The target is the FeS cluster biogenesis domain-containing protein from Halodesulfovibrio.

Target sequence: MFTVTKDARKSLDAHFEDRELASIRIYLAPGGCSGPNLALAMDEPNDDDTVLPADPYTFCINKELLDKTGALTVDIRYEGFVIESANPLGGGGGCSGCGGGCSS

Starting minibinder sequence: NSVLVFEIDEEEKNGRLRAFAKVIEDDDGNLLVLFFFEYERKGSKRRPLGGFKLGSVKSEEELEEVVEEALERFEERKEDFLELVEQ

Modelled complex:
Amino acid sequence: MFTVTKDARKSLDAHFEDRELASIRIYLAPGGCSGPNLALAMDEPNDDDTVLPADPYTFCINKELLDKTGALTVDIRYEGFVIESANPLGGGGGCSGCGGGCSS
Amino acid sequence: NSVLVFEIDEEEKNGRLRAFAKVIEDDDGNLLVLFFFEYERKGSKRRPLGGFKLGSVKSEEELEEVVEEALERFEERKEDFLELVEQ
């Protein structure tokens, strides 16, 4: 299941209003203490990707990554775009209290 | 439907950062201030995309105040975005 929130759609609508639509890749970016994060990039799909349509946009994601994440939700917040996954990324536990709680 | 408020283009260590802010009108008649980041890493076709939602305002007078605040928050969000994409 793939969802793009109303706010995220409005943001993308504004971004692409005066330019050509591009495919949007969801990819795993390294994170510091909070662990790896999903992020967005403009890129073209390739043979290793699955296409996730979110009319009028076309998202793509690596097939193996999608297997790991499960269902995805794309949102936009004060801190930026947030892509939530049904399955935790980073070894079965985020480290929200990174100053003292990281398993190290 | 949208109004471009400002745009910057900066050379960074491993690529080029473009950022811009647009104001759009939502369904309730409020003005939303949205920020966008694009990064073009040297030697890559992938262009990381970022952005954040500052909030909504009801008038053009409030918009001027929000733009000034946005410059301060823009620097914080820019650093966060660059940290993400330059790793």

All structures and binding outcomes here come from computational prediction, and none is measured.

In the starting binder, P48 lies in the fourth strand and only grazes the target's Y27, L40 and A41. What does P48->D do? Predicted binding is about the same, so the starting sequence remains the working design. The aspartate hydrogen bonds to target Y27, but binder R46 loses its salt bridge with target D43, and the two changes may cancel.

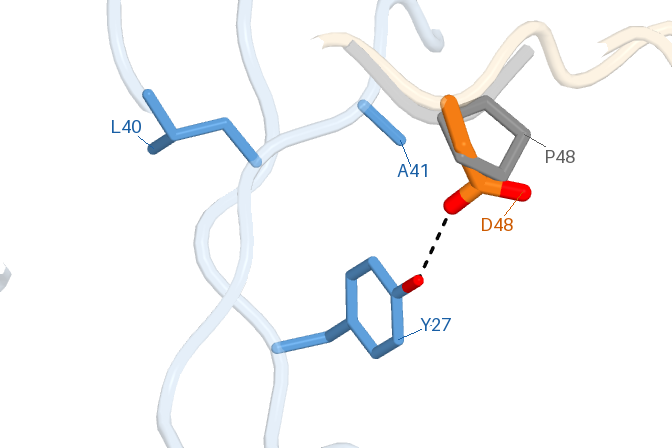
P48->D beside target Y27, L40 and A41, with the old side chain in gray, the new one in orange and target residues in blue. Dashes in these pictures mark polar contacts in a single prediction; the text counts only contacts that most of the models share.

The binder's loop residue D27 forms salt bridges with target K6 and K10, while its helix residue V85 has no lasting contact. How do D27->R and V85->L fare together with P48->E? The variant is predicted to bind more weakly and is dropped. R27 puts a positive charge near target K6, E48 only brushes the target, and L85 stays clear. The charge reversal is a plausible cause, though this round does not isolate it.

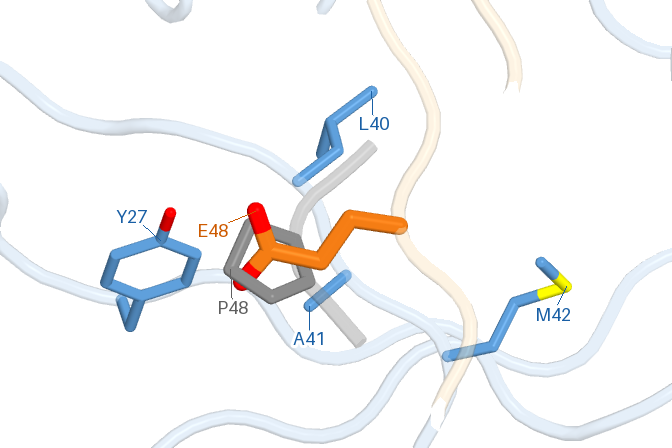
P48->E with target Y27, L40, A41 and M42.

Binder I24, in the second strand, rests against target K10. In the fourth strand, L49 packs against target L40 and pairs with its backbone, and K53 makes a salt bridge with target D7. What follows from I24->D, L49->T and K53->L? The set is expected to hurt and is not kept. D24 gains a salt bridge with target K10 as binder D27 loses its own. T49 keeps the backbone bond without the packing, and L53 trades its salt bridge for contact with target I76. Together, the losses may outweigh the gains.

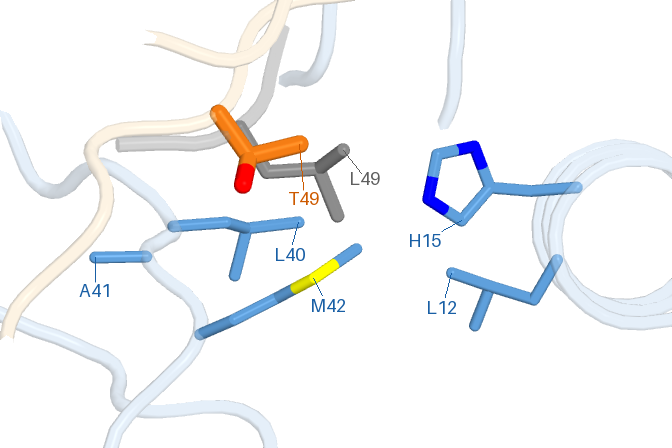
L49->T among target L12, H15, L40, A41 and M42.

Further along the fourth strand, binder L54 makes slight contact with target Y78. Does L54->I matter? The prediction hardly moves, and the working design stays. Isoleucine packs against Y78, and the binder's R77 gains a hydrogen bond to that tyrosine's backbone, but these extra contacts apparently add little.

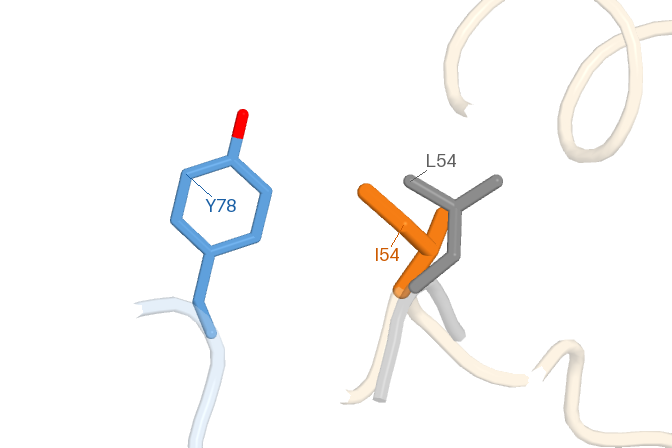
L54->I next to target Y78.

Binder F20, in the second strand, lies against target H15 and R19. F36, in the third, covers target S11, A14 and H15, and G50, in the fourth, skims target F81. What is the effect of F20->W, F36->R and G50->I? Predicted binding is essentially unchanged, and none is adopted. W20 stays on H15 and hydrogen bonds to target D18. R36 bonds to the H15 backbone and reaches target M42, but sits near the positive R19, while I50 still only skims F81. Binder K22 loses its bonds to target A14 and D18, so gains and losses may balance.

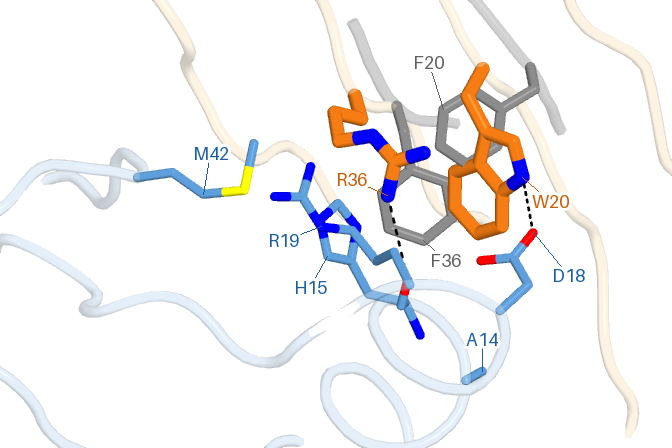
F36->R and F20->W, with the old binder laid onto the new pose, near target A14, H15, D18, R19 and M42.

The binder's N1, in the terminal loop, makes a backbone hydrogen bond to target E17. What happens when N1->H joins F36->L, at the phenylalanine covering the target's helix, and K53->R, at the lysine paired with target D7? The combination is predicted to bind about as well as the working design, which is retained. H1 lets go of the target, L36 touches the same residues as the phenylalanine, and R53 keeps the salt bridge while adding contacts with target I76 and R77. Binder F20 loses its packing. Opposing effects could be hidden in this total.

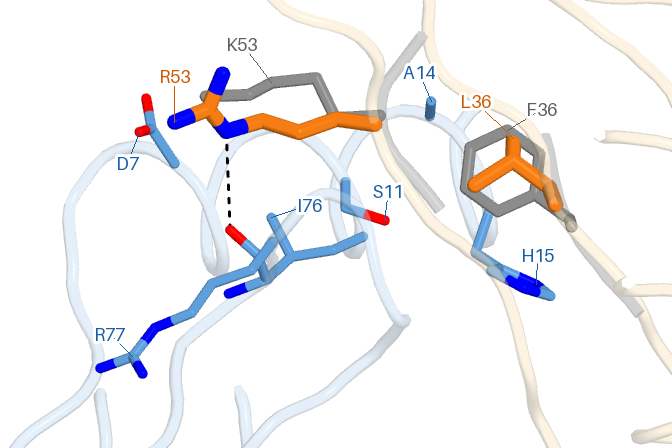
K53->R and F36->L with target D7, S11, A14, H15, I76 and R77.

Binder G50 has no side chain and just skims target F81. What comes of G50->A alone? This design is predicted to bind more tightly and becomes the working design. The alanine itself scarcely meets F81, but its neighbors shift: binder L49 packs against F81 in place of L40, and binder F52 settles against target E79. Alanine is less flexible than glycine and may steady the strand that pairs with the target. The bulkier isoleucine brought no gain here, although its companion mutations prevent a direct comparison.

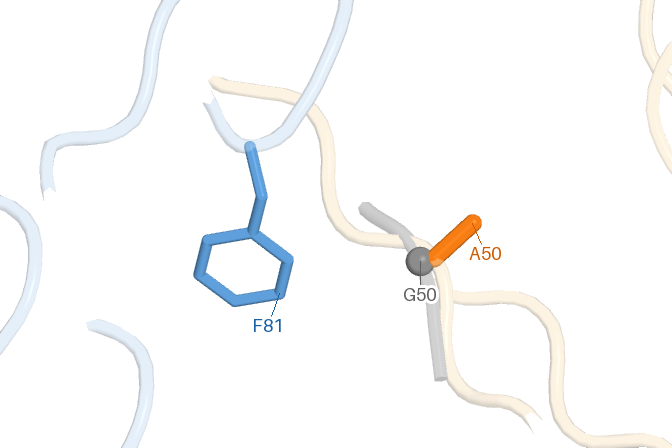
G50->A beside target F81.

In the new working design, binder N1 grazes target E17, S2 packs against target A14 and hydrogen bonds to E17 through both side chain and backbone, and P48 lightly touches the target around Y27. How do N1->S, S2->A and P48->D perform? They are expected to help, and all three are carried forward. S1 still only grazes E17, A2 keeps the packing and the backbone bond, and D48 hydrogen bonds to Y27. No single mutation can take the credit, especially since P48->D alone made no difference in the starting design.

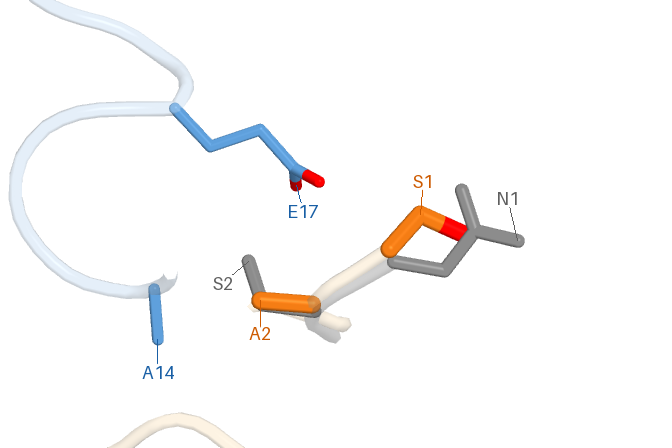
S2->A and N1->S near target A14 and E17.

Binder K53 now packs against target D7, I76 and R77, with a salt bridge to D7 and backbone pairing with R77. What does K53->R do by itself? Weaker binding is predicted, so lysine stays. Arginine makes the same contacts, and the only loss is distant, between binder Q87 and target P30. The contacts offer no clear explanation, and the earlier neutral round with this mutation had other changes and a different background.

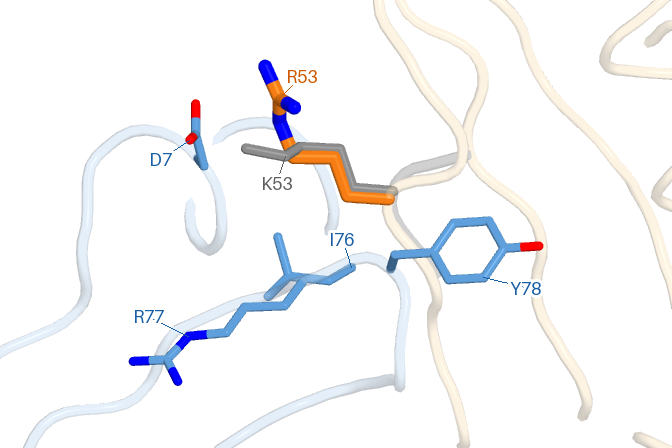
K53->R with target D7, I76, R77 and Y78.

Binder R46, in the loop before the fourth strand, lies against target Y27, A41 and D43. How does R46->F compare? The mutation is expected to hurt and is rejected. Phenylalanine touches the same residues, so packing does not account for the result. A positive, water-friendly side chain may suit the neighborhood of the acidic D43, even without a steady salt bridge.

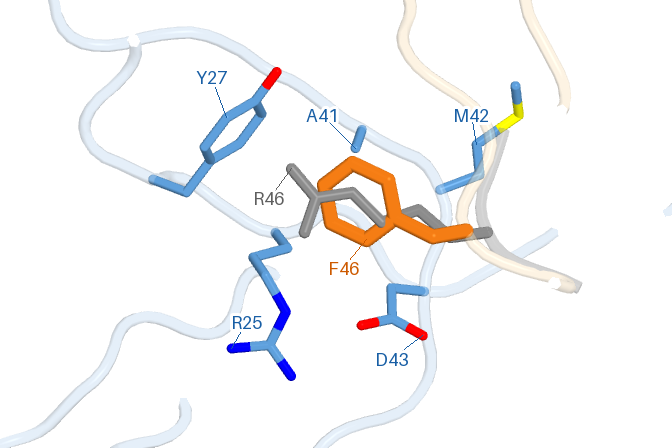
R46->F among target R25, Y27, A41, M42 and D43.

At this stage, binder F36 rests on S11 and H15 of the target's helix. What is the result of F36->L alone? The variant is predicted to bind far more weakly, and phenylalanine is kept. Leucine touches A14 and H15 but leaves S11. Elsewhere, binder K22, E69 and L84 lose contacts with target H15, Y78 and A29, respectively. The flat ring may help seat the whole binder in this design. That need seems to depend on context, since leucine and arginine were each tolerated in combinations made from the starting sequence.

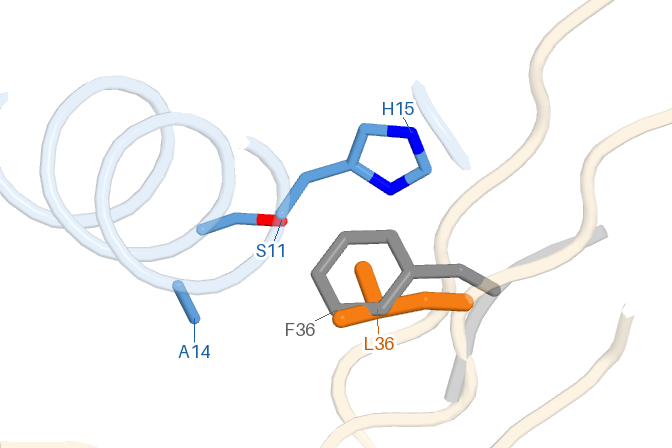
F36->L against target S11, A14 and H15.

Binder F52, in the fourth strand, packs against target E79 and G80. What does F52->Y change? Predicted binding stays level, and the mutation is not taken up. Tyrosine keeps the same contacts and its hydroxyl finds no partner on the target, which suggests that either ring serves.

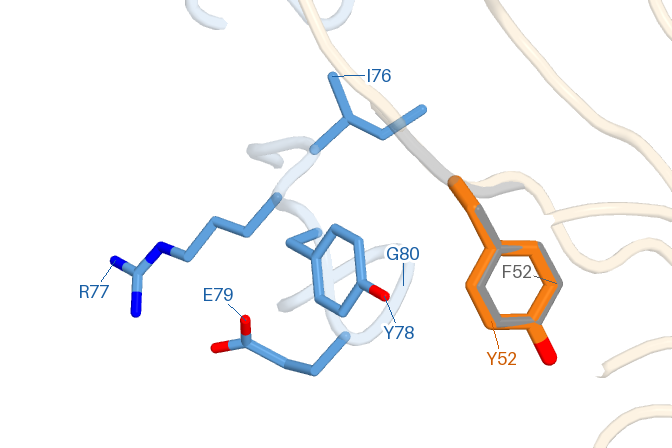
F52->Y near target I76, R77, Y78, E79 and G80.

The binder's K13, in a loop, and E75, in the helix, have no lasting contact with the target, while L84, later in that helix, touches target A29. Where do K13->R, E75->L and L84->M lead? Much weaker binding is predicted, and the set is discarded. R13 and L75 remain away from the target, and M84 reaches target A39 as well as A29. These contacts do not explain the drop. One possibility is that replacing a charged helix residue with leucine disturbs the binder's own structure.

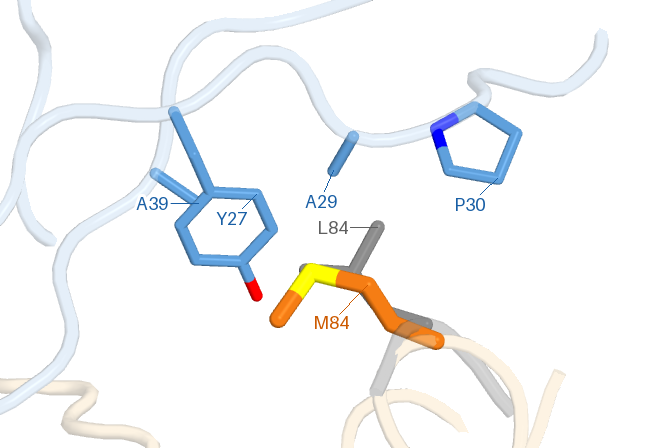
L84->M with target Y27, A29, P30 and A39.

Binder G51, in the middle of the fourth strand, pairs its backbone with target F81. What happens with G51->V? The design is predicted to bind much more weakly, so glycine remains. Valine keeps that pairing and packs against target I76 and F81. However, binder K53 loses its backbone bond with target R77, L49 leaves F81, and F36 slips off target S11. The branched side chain probably acts as a wedge where the chains need to lie close.

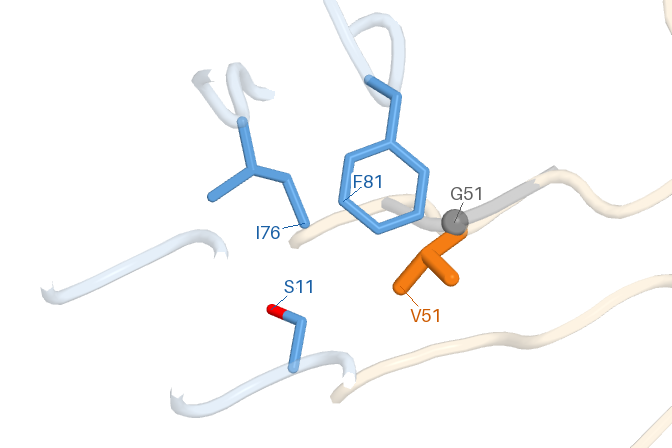
G51->V beside target S11, I76 and F81.

Binder L84 touches target A29 from near the end of the helix. How does L84->M behave without other mutations? It has no appreciable effect on predicted binding, and leucine is retained. Methionine again extends to target A39. This suggests that the earlier large drop came from K13->R, E75->L or the combination, rather than from methionine alone.

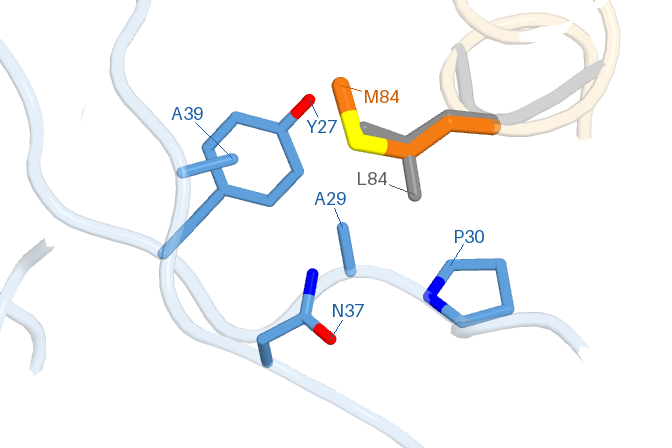
L84->M near target Y27, A29, P30, N37 and A39.

In the terminal loop, binder A2 packs against target A14 and makes a backbone hydrogen bond to target E17. What is the outcome of A2->D? It is expected to hurt and is left out. Aspartate loses both interactions and lies against the negatively charged E17. Repulsion is the likely reason, consistent with the uncharged serine and alanine both being accommodated here.

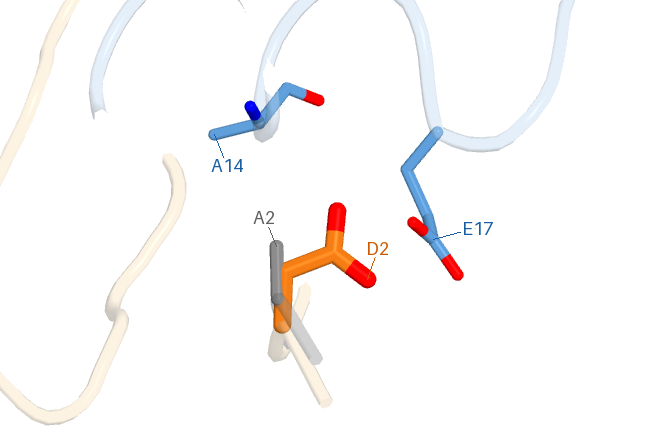
A2->D next to target A14 and E17.

The best design overall carries N1->S, S2->A, P48->D and G50->A. It is predicted to bind far more tightly than the starting design, and its interface is modelled with confidence.

Final sequence: SAVLVFEIDEEEKNGRLRAFAKVIEDDDGNLLVLFFFEYERKGSKRRDLAGFKLGSVKSEEELEEVVEEALERFEERKEDFLELVEQ

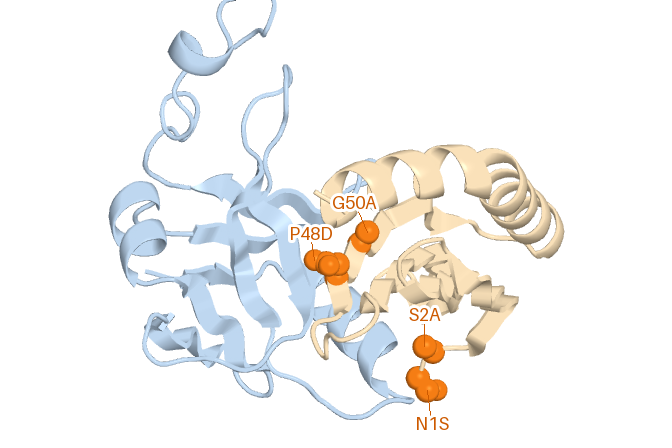
The whole final complex, with the target in pale blue, the binder in pale orange and side chains that differ from the start as orange spheres.

For this target, the predictions favor a binder strand whose backbone pairs with the target, joining binder R47, L49, G51 and K53 to target M42, L40, F81 and R77, respectively. Along that strand, they favor alanine over glycine at 50, glycine at 51, either phenylalanine or tyrosine at 52, and lysine at 53, facing target D7. Aspartate at 48 offers a hydrogen bond to target Y27, though its own benefit is unproven, and arginine is preferred to phenylalanine at 46.

Against the target's helix, the predictions favor phenylalanine at binder position 36 and a small, uncharged residue at 2. Binder D27 and E38 complement the target's positive K6, K10 and R19, and binder K22 meets target D18. The binder's helix adds hydrogen bonds to target Y78 and a nonpolar contact with target A29, for which leucine or methionine at 84 will do.

The predictions argue against bulk at binder position 51, leucine at 36 in the final design, a negative charge near target E17 and, less certainly, a positive charge near target K6. They also caution that extra contacts need not improve a design, and that a mutation tolerated in one background can be costly in another.